Interviewer: The target is a Gfo/Idh/MocA family protein from Alphaproteobacteria: MTTWGLIGASTIAAEHMIGAFRSNGGQITSVLSADAERAERYAEAHGITRGMTSLEEMLADPGLDAVYISTTNEKHFAQAMAAIAAGKHVLCEKPLATTIGDA

The starting nanobody, numbered sequentially, is: QVQLVESGGGLVQAGDSLTLSCAASGRTSLIHFMGWFRQHPGKEREFVASIDFIDGITYYADSVKGRFTISRDDVKNMVYLQMNSLKPEDTAVYYCAAITPIPIGDPTYLTGYWGQGTQVTVSS

The two are predicted to dock like this:
């Protein structure tokens, strides 16, 4: 069983990823938002164990296996590298596609 | 695999400037972001700056905005951190970092790489 933390209390996570993780035998134990009330309300609304505001506290949990990042591009690098440094698997909402010619 | 090697660290005086370099080798065409973290004694690594390899947009931690500049040499696969107006609180081990998305399946997995670190010491 994979234990997930959500970095970002996003609509995309709510509409698609929470269900997908649970359908694949995962559980979701935490959600991170800069706004404590948003984190707590999101956690309650989706049956998530904890709403949190501290990325460092989330990543310090030895029971956490992986994180899903759905924040803005501005935050992705810092959040992803912090999670990798903490030994967590990292999935990220697909970055904005560049124009044709990326090949 | 990607390998990262930092250089340019050292001992400087408060108010001085220093340029860190990070050389990337291996499968560098997959790199999406590169940047810098730093680790103060007894603390966790903290974000300093990054550059998006697709659009060139740069990002900075608040504590270094206006003093540090990240830049890239696409030809040499080098990323630089220009550190101006250095303060004793900038003393840390500086780590180069890179992220490569693995474009297989959905969702997208990220792989991260770290350099070995280079010491920067700023004396008052």
């Amino acid at each position: 069983m994979t234990t997930w933390g959500l970095i970002g209390a996003s609509t995309i996570a709510a509409e698609h990823m929470i269900g997908a993780f649970r359908s694949n035998g995962g559980q979701i134990t935490s959600v991170l938002s800069a706004d404590a009330e948003r984190a707590e309300r999101y956690a309650e609304a989706h049956g998530i164990t904890r709403g949190m505001t501290s990325l460092e506290e989330m990543l310090a949990d030895p029971g956490l296996d992986a994180v899903y990042i759905s924040t803005t591009n501005e935050k992705h690098f810092a959040q992803a590298m912090a999670a990798i440094a903490a030994g967590k698997h990292v999935l990220c909402e697909k970055p904005l596609a560049t124009t044709i010619g990326d090949a | 695999q990607v390998q990262l090697v930092e250089s340019g660290g050292g001992l400087v005086q408060a108010g001085d400037s220093l340029t860190l370099s990070c050389a990337a080798s291996g499968r560098t065409s997959l790199i999406h972001f590169m940047g810098w973290f730093r680790q103060h004694p007894g603390k966790e690594r903290e974000f300093v700056a990054s550059i998006d390899f697709i659009d060139g947009i740069t990002y900075y931690a608040d504590s270094v905005k206006g003093r540090f500049t990240i830049s890239r040499d696409d030809v040499k696969n080098m990323v630089y951190l220009q550190m101006n107006s250095l303060k004793p609180e900038d003393t840390a081990v500086y780590y180069c970092a890179a992220i490569t998305p693995i474009p297989i399946g959905d969702p997208t997995y990220l792989t991260g790489y770290w350099g070995q670190g280079t010491q920067v010491t700023v004396s008052s």

How does it sit?

Designer: It covers a helical patch and an adjoining strand. The binder's Phe33, Phe37, Phe47, Ser50 and Ile99 surround the target's Phe77, while its Phe37, Ala97, Ile99 and Trp114 meet target Met81. In CDR3, Thr108 and Leu110 form backbone hydrogen bonds with the strand's Cys92 and Val90. These structures and all the outcomes are unverified model predictions, not measurements.

Interviewer: Each candidate is compared with the incumbent, the best design so far. What does P107E do in CDR3?

Designer: Predicted binding is unchanged, so the starting design stays. Glutamate lies against the target's Met17 and Leu91 as proline does, and its charge brings no evident benefit.

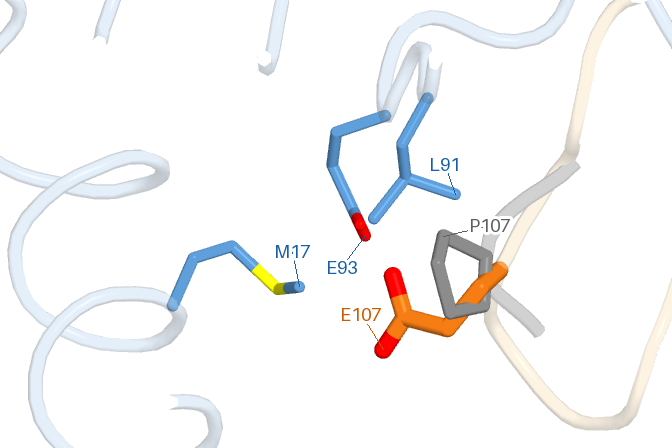
P107E beside Met17, Leu91 and Glu93, with the old side chain gray, the new one orange and target residues blue. In every panel, a dashed line is a polar contact in that particular model; the text counts only contacts that most of the models share.

Interviewer: And Y109L, in the same loop?

Designer: The swap is predicted to be harmless, but is not kept. Tyrosine rests on the target's Leu91, and in this design leucine seems an adequate hydrophobic substitute.

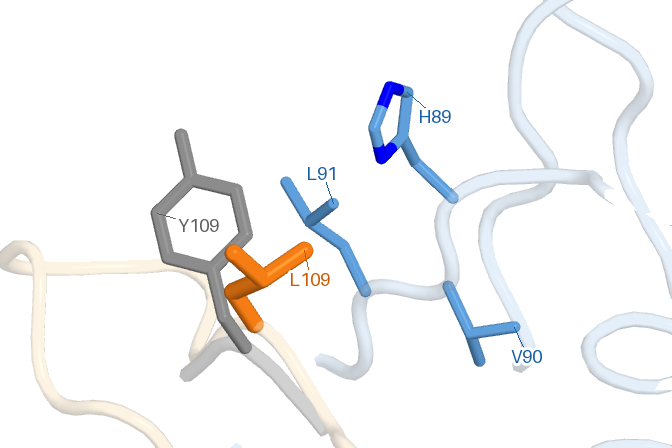
Y109L beside target His89, Val90 and Leu91.

Interviewer: What about F33L, G35L, T108F and L110V together?

Designer: Predicted affinity falls. The swaps alter both the CDR1 residues facing target Phe77 and the CDR3 residues pairing with the strand. No reliable pose emerges, and I cannot single out a cause.

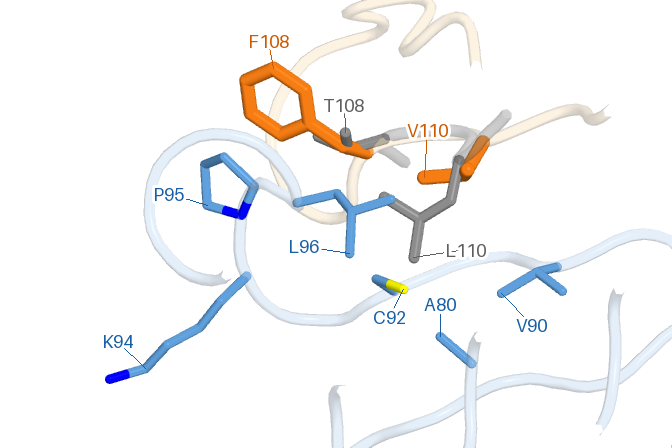
L110V and T108F near target Val90, Cys92 and Lys94.

Interviewer: S50T, in CDR2?

Designer: Predicted affinity holds level, and serine stays. Both residues touch the target's Phe77, so the extra methyl apparently fits without adding much.

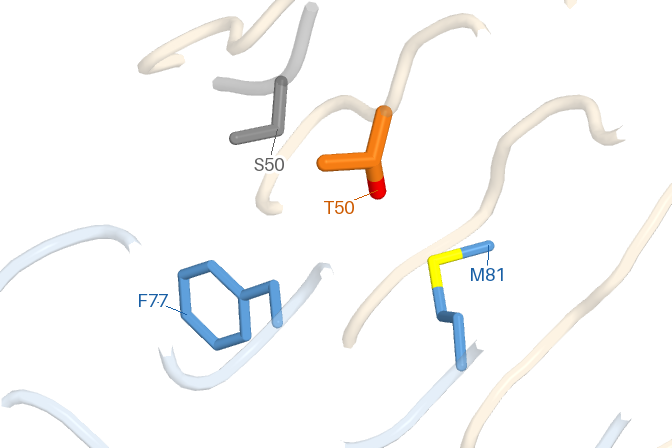
S50T beside target Phe77 and Met81.

Interviewer: How about A97Q, I99M, P107W and L110G?

Designer: That combination is expected to reduce affinity. The binder's Ala97 and Ile99 normally cover target Met81, and its Leu110 covers Val90 and Cys92. Glycine removes that last side chain entirely, but with no dependable pose, any explanation is a guess.

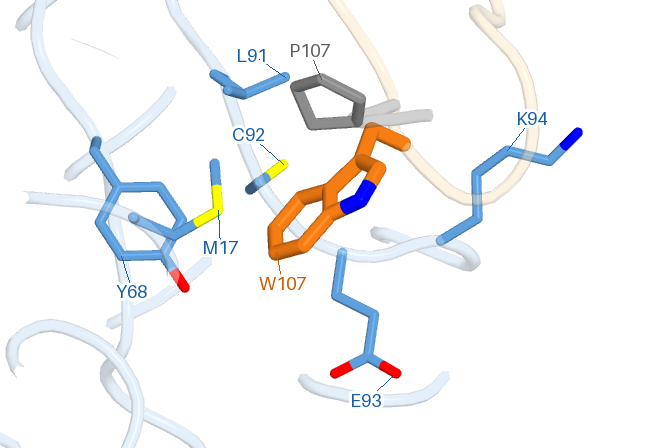
P107W near target Met17, Tyr68 and Leu91.

Interviewer: And S50L, I99A, L110W and T111M?

Designer: Predicted affinity is lower, and the binder's placement is uncertain. Alanine shortens a side chain that reaches the target's Phe77 and Met81, while tryptophan adds bulk against the strand. A cavity or crowding could each contribute.

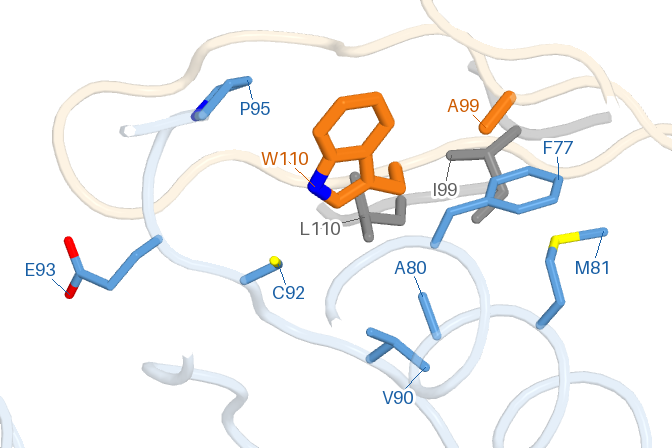
L110W and I99A near target Phe77, Met81, Val90 and Cys92.

Interviewer: What happens with F33V, Y59W, P107R and T108V?

Designer: Predicted binding is about the same, so none is kept. The binder's Val33 and Trp59 preserve contacts with target Phe77 and Glu74. Arg107 adds a salt bridge to target Glu93, and Val108 adds packing against Cys92 and Lys94. Extra contacts need not yield a net gain.

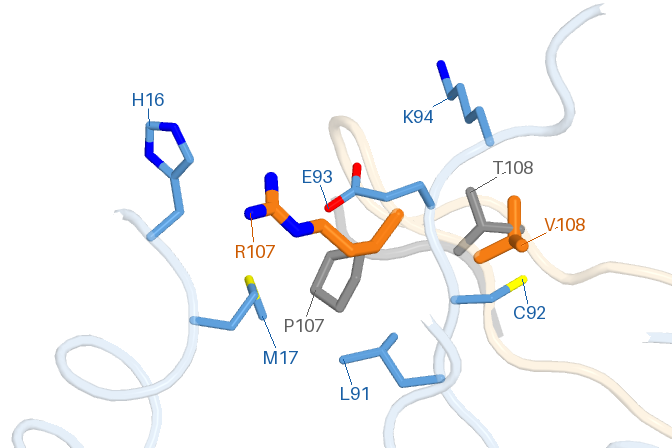
P107R and T108V near target Cys92, Glu93 and Lys94.

Interviewer: P107A on its own?

Designer: Predicted affinity rises, making this the incumbent. Alanine gives up the target's Met17 but retains Leu91. The binder's Gly105 backbone now hydrogen-bonds to target Lys94, Thr108 packs against Cys92, and Ile99 reaches Ile84, although Phe37 leaves Phe77. The loop may settle better with a small residue here, since replacing proline with glutamate brings no such gain.

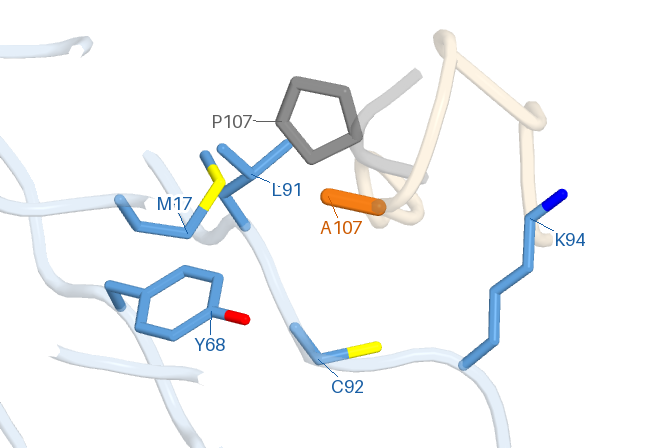
P107A beside target Met17, Leu91 and Lys94.

Interviewer: On that background, what about F33Y, G105D, T108N and L110G?

Designer: Predicted affinity falls sharply, and no trustworthy pose remains. Three swaps hit residues that hydrogen-bond to the target's Lys94, Cys92 and Val90. Losing the binder's Leu110 side chain is a plausible cause, though it is not isolated.

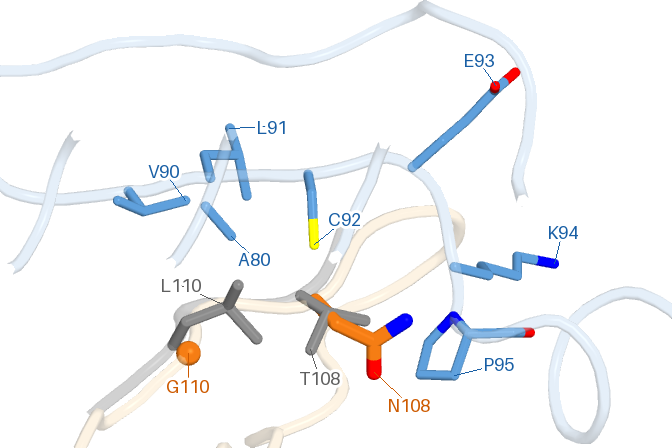
T108N and L110G along target Val90, Leu91 and Cys92.

Interviewer: A107G?

Designer: It is predicted to be harmless, and alanine stays. Glycine loses the target's Leu91 and only grazes Cys92 and Lys94, but the binder's Ile104 moves onto Leu91, perhaps compensating.

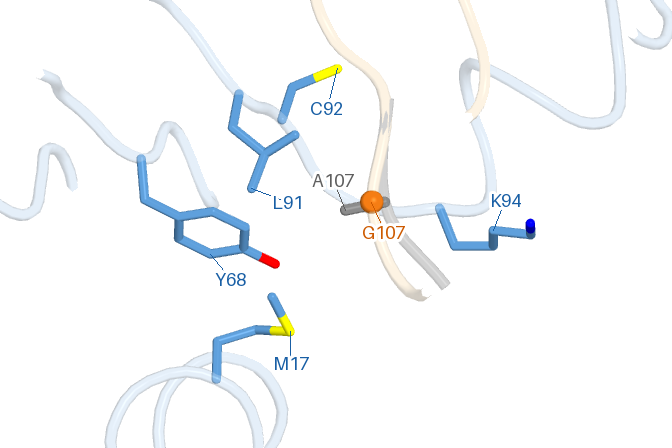
A107G near target Leu91, Cys92 and Lys94.

Interviewer: How do G35L, Y59T, D106K and Y109F fare?

Designer: Predicted binding is reduced, and the pose shifts. The binder's Leu35 meets target Met81, Thr59 trades Glu74 for Phe77, and Lys106 takes over from Gly105 in bonding to Lys94. In the incumbent, Tyr109 hydrogen-bonds to target His89, which phenylalanine, lacking the hydroxyl, cannot do. That loss may contribute.

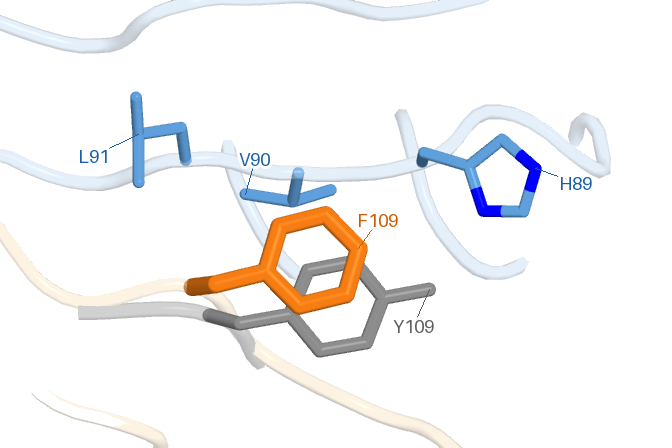
Y109F beside target His89, Val90 and Leu91.

Interviewer: And G35S, S50F, A107V and L110Q?

Designer: Together they are predicted to be harmful. The binder's Phe50 and Val107 touch more of the target, but the pose moves, pulling Phe33 off target Phe77 and Tyr59 off Glu74. Gln110 keeps the backbone bond to target Val90 yet leaves Cys92; its polar amide may suit this hydrophobic spot poorly.

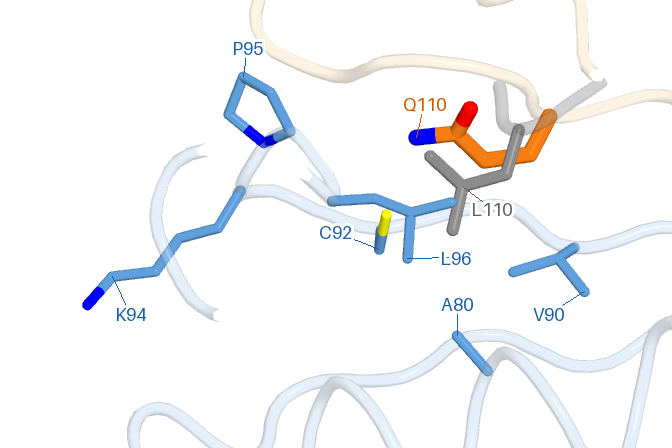
L110Q near target Val90, Cys92 and Leu96.

Interviewer: What about L110F alone?

Designer: Predicted affinity is lower. Phenylalanine retains leucine's backbone bond and its packing on the target's Val90 and Cys92. Elsewhere, the binder's Phe37 regains target Phe77, but Ile99 loses Ile84, Thr108 loses its packing on Cys92, and Trp114 loses Ala85. I infer that the ring fits less well and nudges its neighbors away.

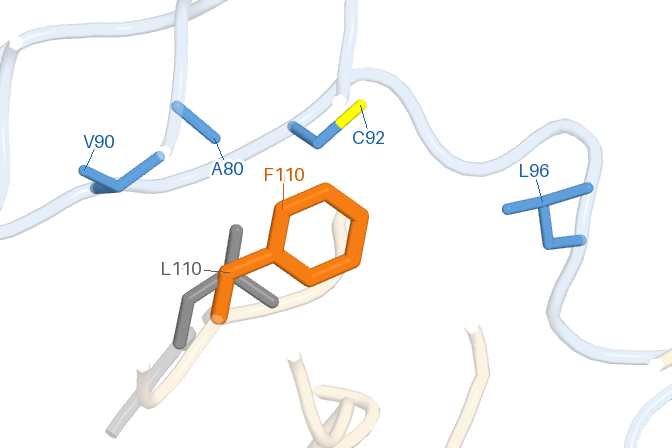
L110F near target Ala80, Val90 and Cys92.

Interviewer: I57N, I99L, G105D and A107I?

Designer: Predicted binding is unchanged, so the incumbent stands. The pose shifts, and the binder's Leu99 still covers target Phe77 and Met81 while exchanging Ile84 for Ala80. Ile107 keeps target Leu91, and position 57 makes no lasting contact. Hydrogen bonds to target Lys94 and His89 disappear, possibly offset by the binder's Phe37 gaining Phe77 and Ala78.

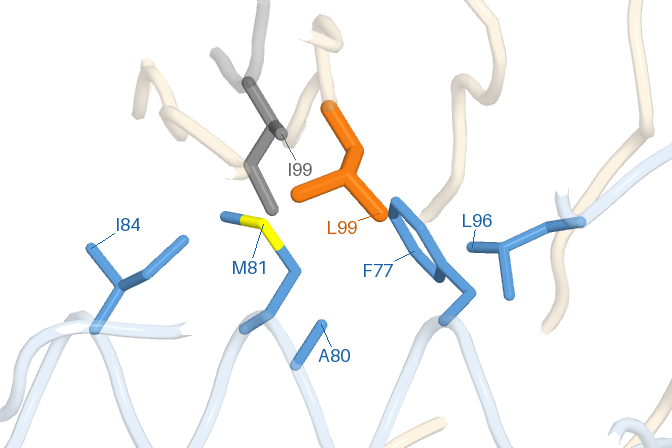
I99L near target Phe77, Ala80, Met81 and Ile84.

Interviewer: What does G35Q do in CDR1?

Designer: Predicted affinity drops steeply, with no credible pose. Glycine only brushes the target's Met81. Glutamine would probably push a long polar side chain into a tight hydrophobic space. Leucine can pack there, but only in a shifted candidate with reduced predicted binding.

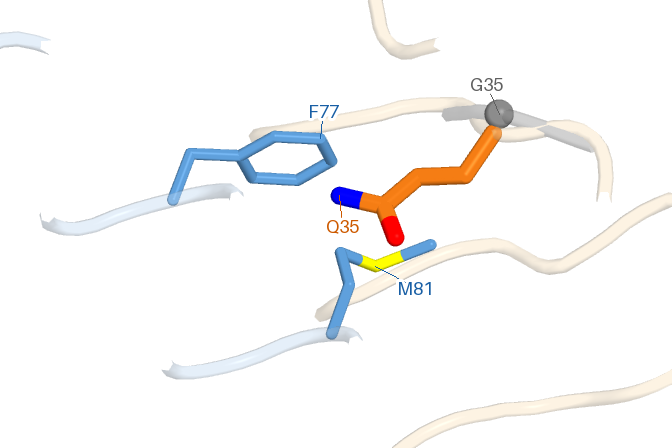
G35Q laid onto the earlier design's pose, beside target Phe77 and Met81.

Interviewer: And D106M, in CDR3?

Designer: This swap is expected to enhance affinity, and it joins P107A in the incumbent. Aspartate hardly reaches the target's His16 and Lys94, whereas methionine packs against Met17. The binder's Phe37 also recovers target Phe77, while Ile99 loses Ile84. Either the hydrophobic contact or shedding a poorly paired charge could explain the gain.

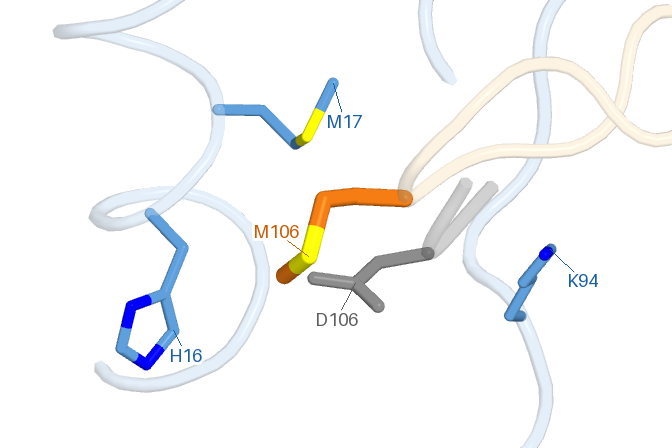
D106M near target His16, Met17 and Lys94.

Interviewer: What does Y109L do in this incumbent?

Designer: Here predicted affinity is much lower. Tyrosine now hydrogen-bonds to the target's His89 and packs on His89 and Leu91, while leucine just skims Val90 and Leu91. The same swap is neutral in the starting design, where tyrosine lacks the His89 contacts, so the loop seems to have become dependent on it.

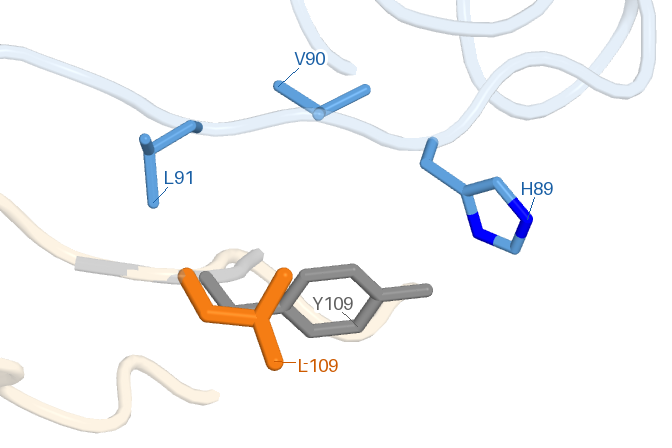
Y109L against target His89, Val90 and Leu91.

Interviewer: What about F33Y, A107G, T108A and G112A?

Designer: Predicted binding is reduced. Gly107 gains a backbone bond to the target's Glu93, Ala108 keeps only its backbone bond to Cys92, and Ala112 scarcely touches Ile84. The pose slides, taking the binder's Tyr33 to target Leu96 and Ala97, and its Phe37 and Ser50 also leave Phe77. Disturbing that cluster may be the cost.

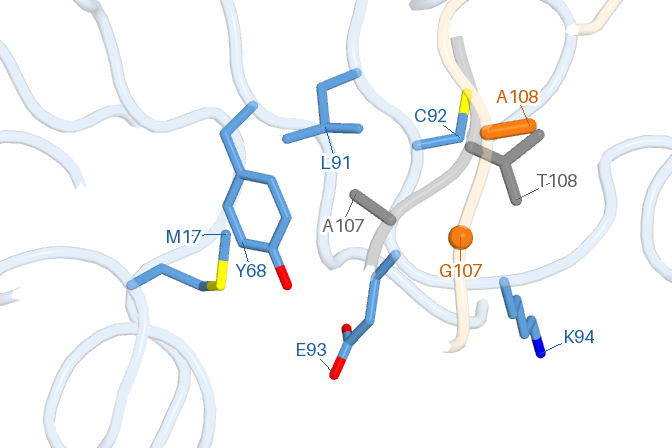
T108A and A107G near target Leu91, Cys92 and Glu93.

Interviewer: And F33Y, I54S, M106Y and T108A?

Designer: Predicted affinity is higher, and all four are kept. This time the binder's Tyr33 stays on target Phe77, and Ala108 preserves the backbone bond to Cys92. Position 54 has no stable contact, Tyr106 leaves target Met17 and merely brushes Glu93 and Lys94, and Trp114 loses Ala85. These contacts do not explain the gain, and no single swap can take credit.

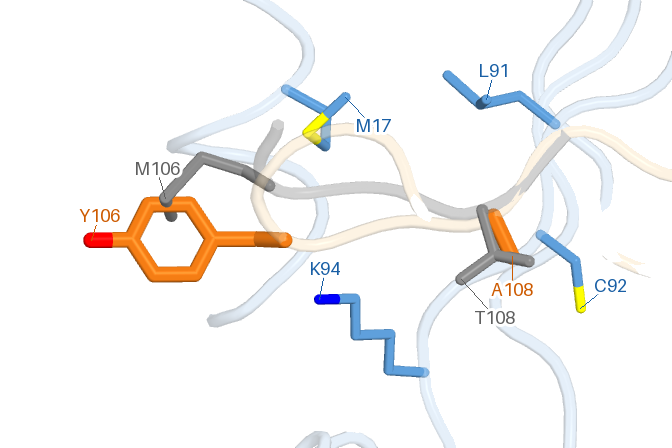
T108A and M106Y near target Met17, Cys92 and Lys94.

Interviewer: Which design comes out best overall?

Designer: That last candidate, carrying F33Y, I54S, D106Y, P107A and T108A relative to the start. Its predicted affinity is far higher, and its interface is modelled with confidence: QVQLVESGGGLVQAGDSLTLSCAASGRTSLIHYMGWFRQHPGKEREFVASIDFSDGITYYADSVKGRFTISRDDVKNMVYLQMNSLKPEDTAVYYCAAITPIPIGYAAYLTGYWGQGTQVTVSS

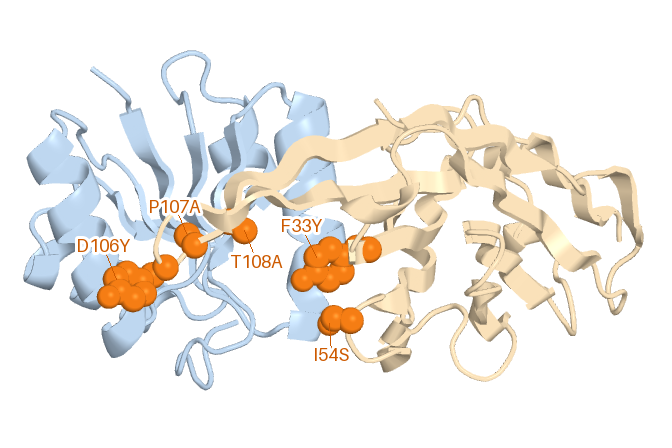
The final complex, with the target pale blue, the binder pale orange and side chains differing from the start as orange spheres.

Interviewer: So what does this target want from a binder?

Designer: The predictions favor a hydrophobic cradle for the target's Phe77 and Met81. The binder supplies aromatics at 33, 37, 47 and 114, an aliphatic residue at 99, and small residues at 35, 50 and 97, with Tyr59 resting on target Glu74.

They also favor CDR3 pairing with the target strand through the backbones of 108 and 110. The side chain at 108 can vary, but every candidate replacing Leu110 has lower predicted affinity, though only phenylalanine is tried alone. Alanine is favored at 107, with glycine comparable, and tyrosine at 109 once it engages target His89. At 106, methionine or tyrosine features in the better designs in place of aspartate.

The predictions argue against glutamine at 35, phenylalanine at 110, leucine at 109 in the adjusted loop, and combinations that gain contacts while pulling the cradle off the target's Phe77.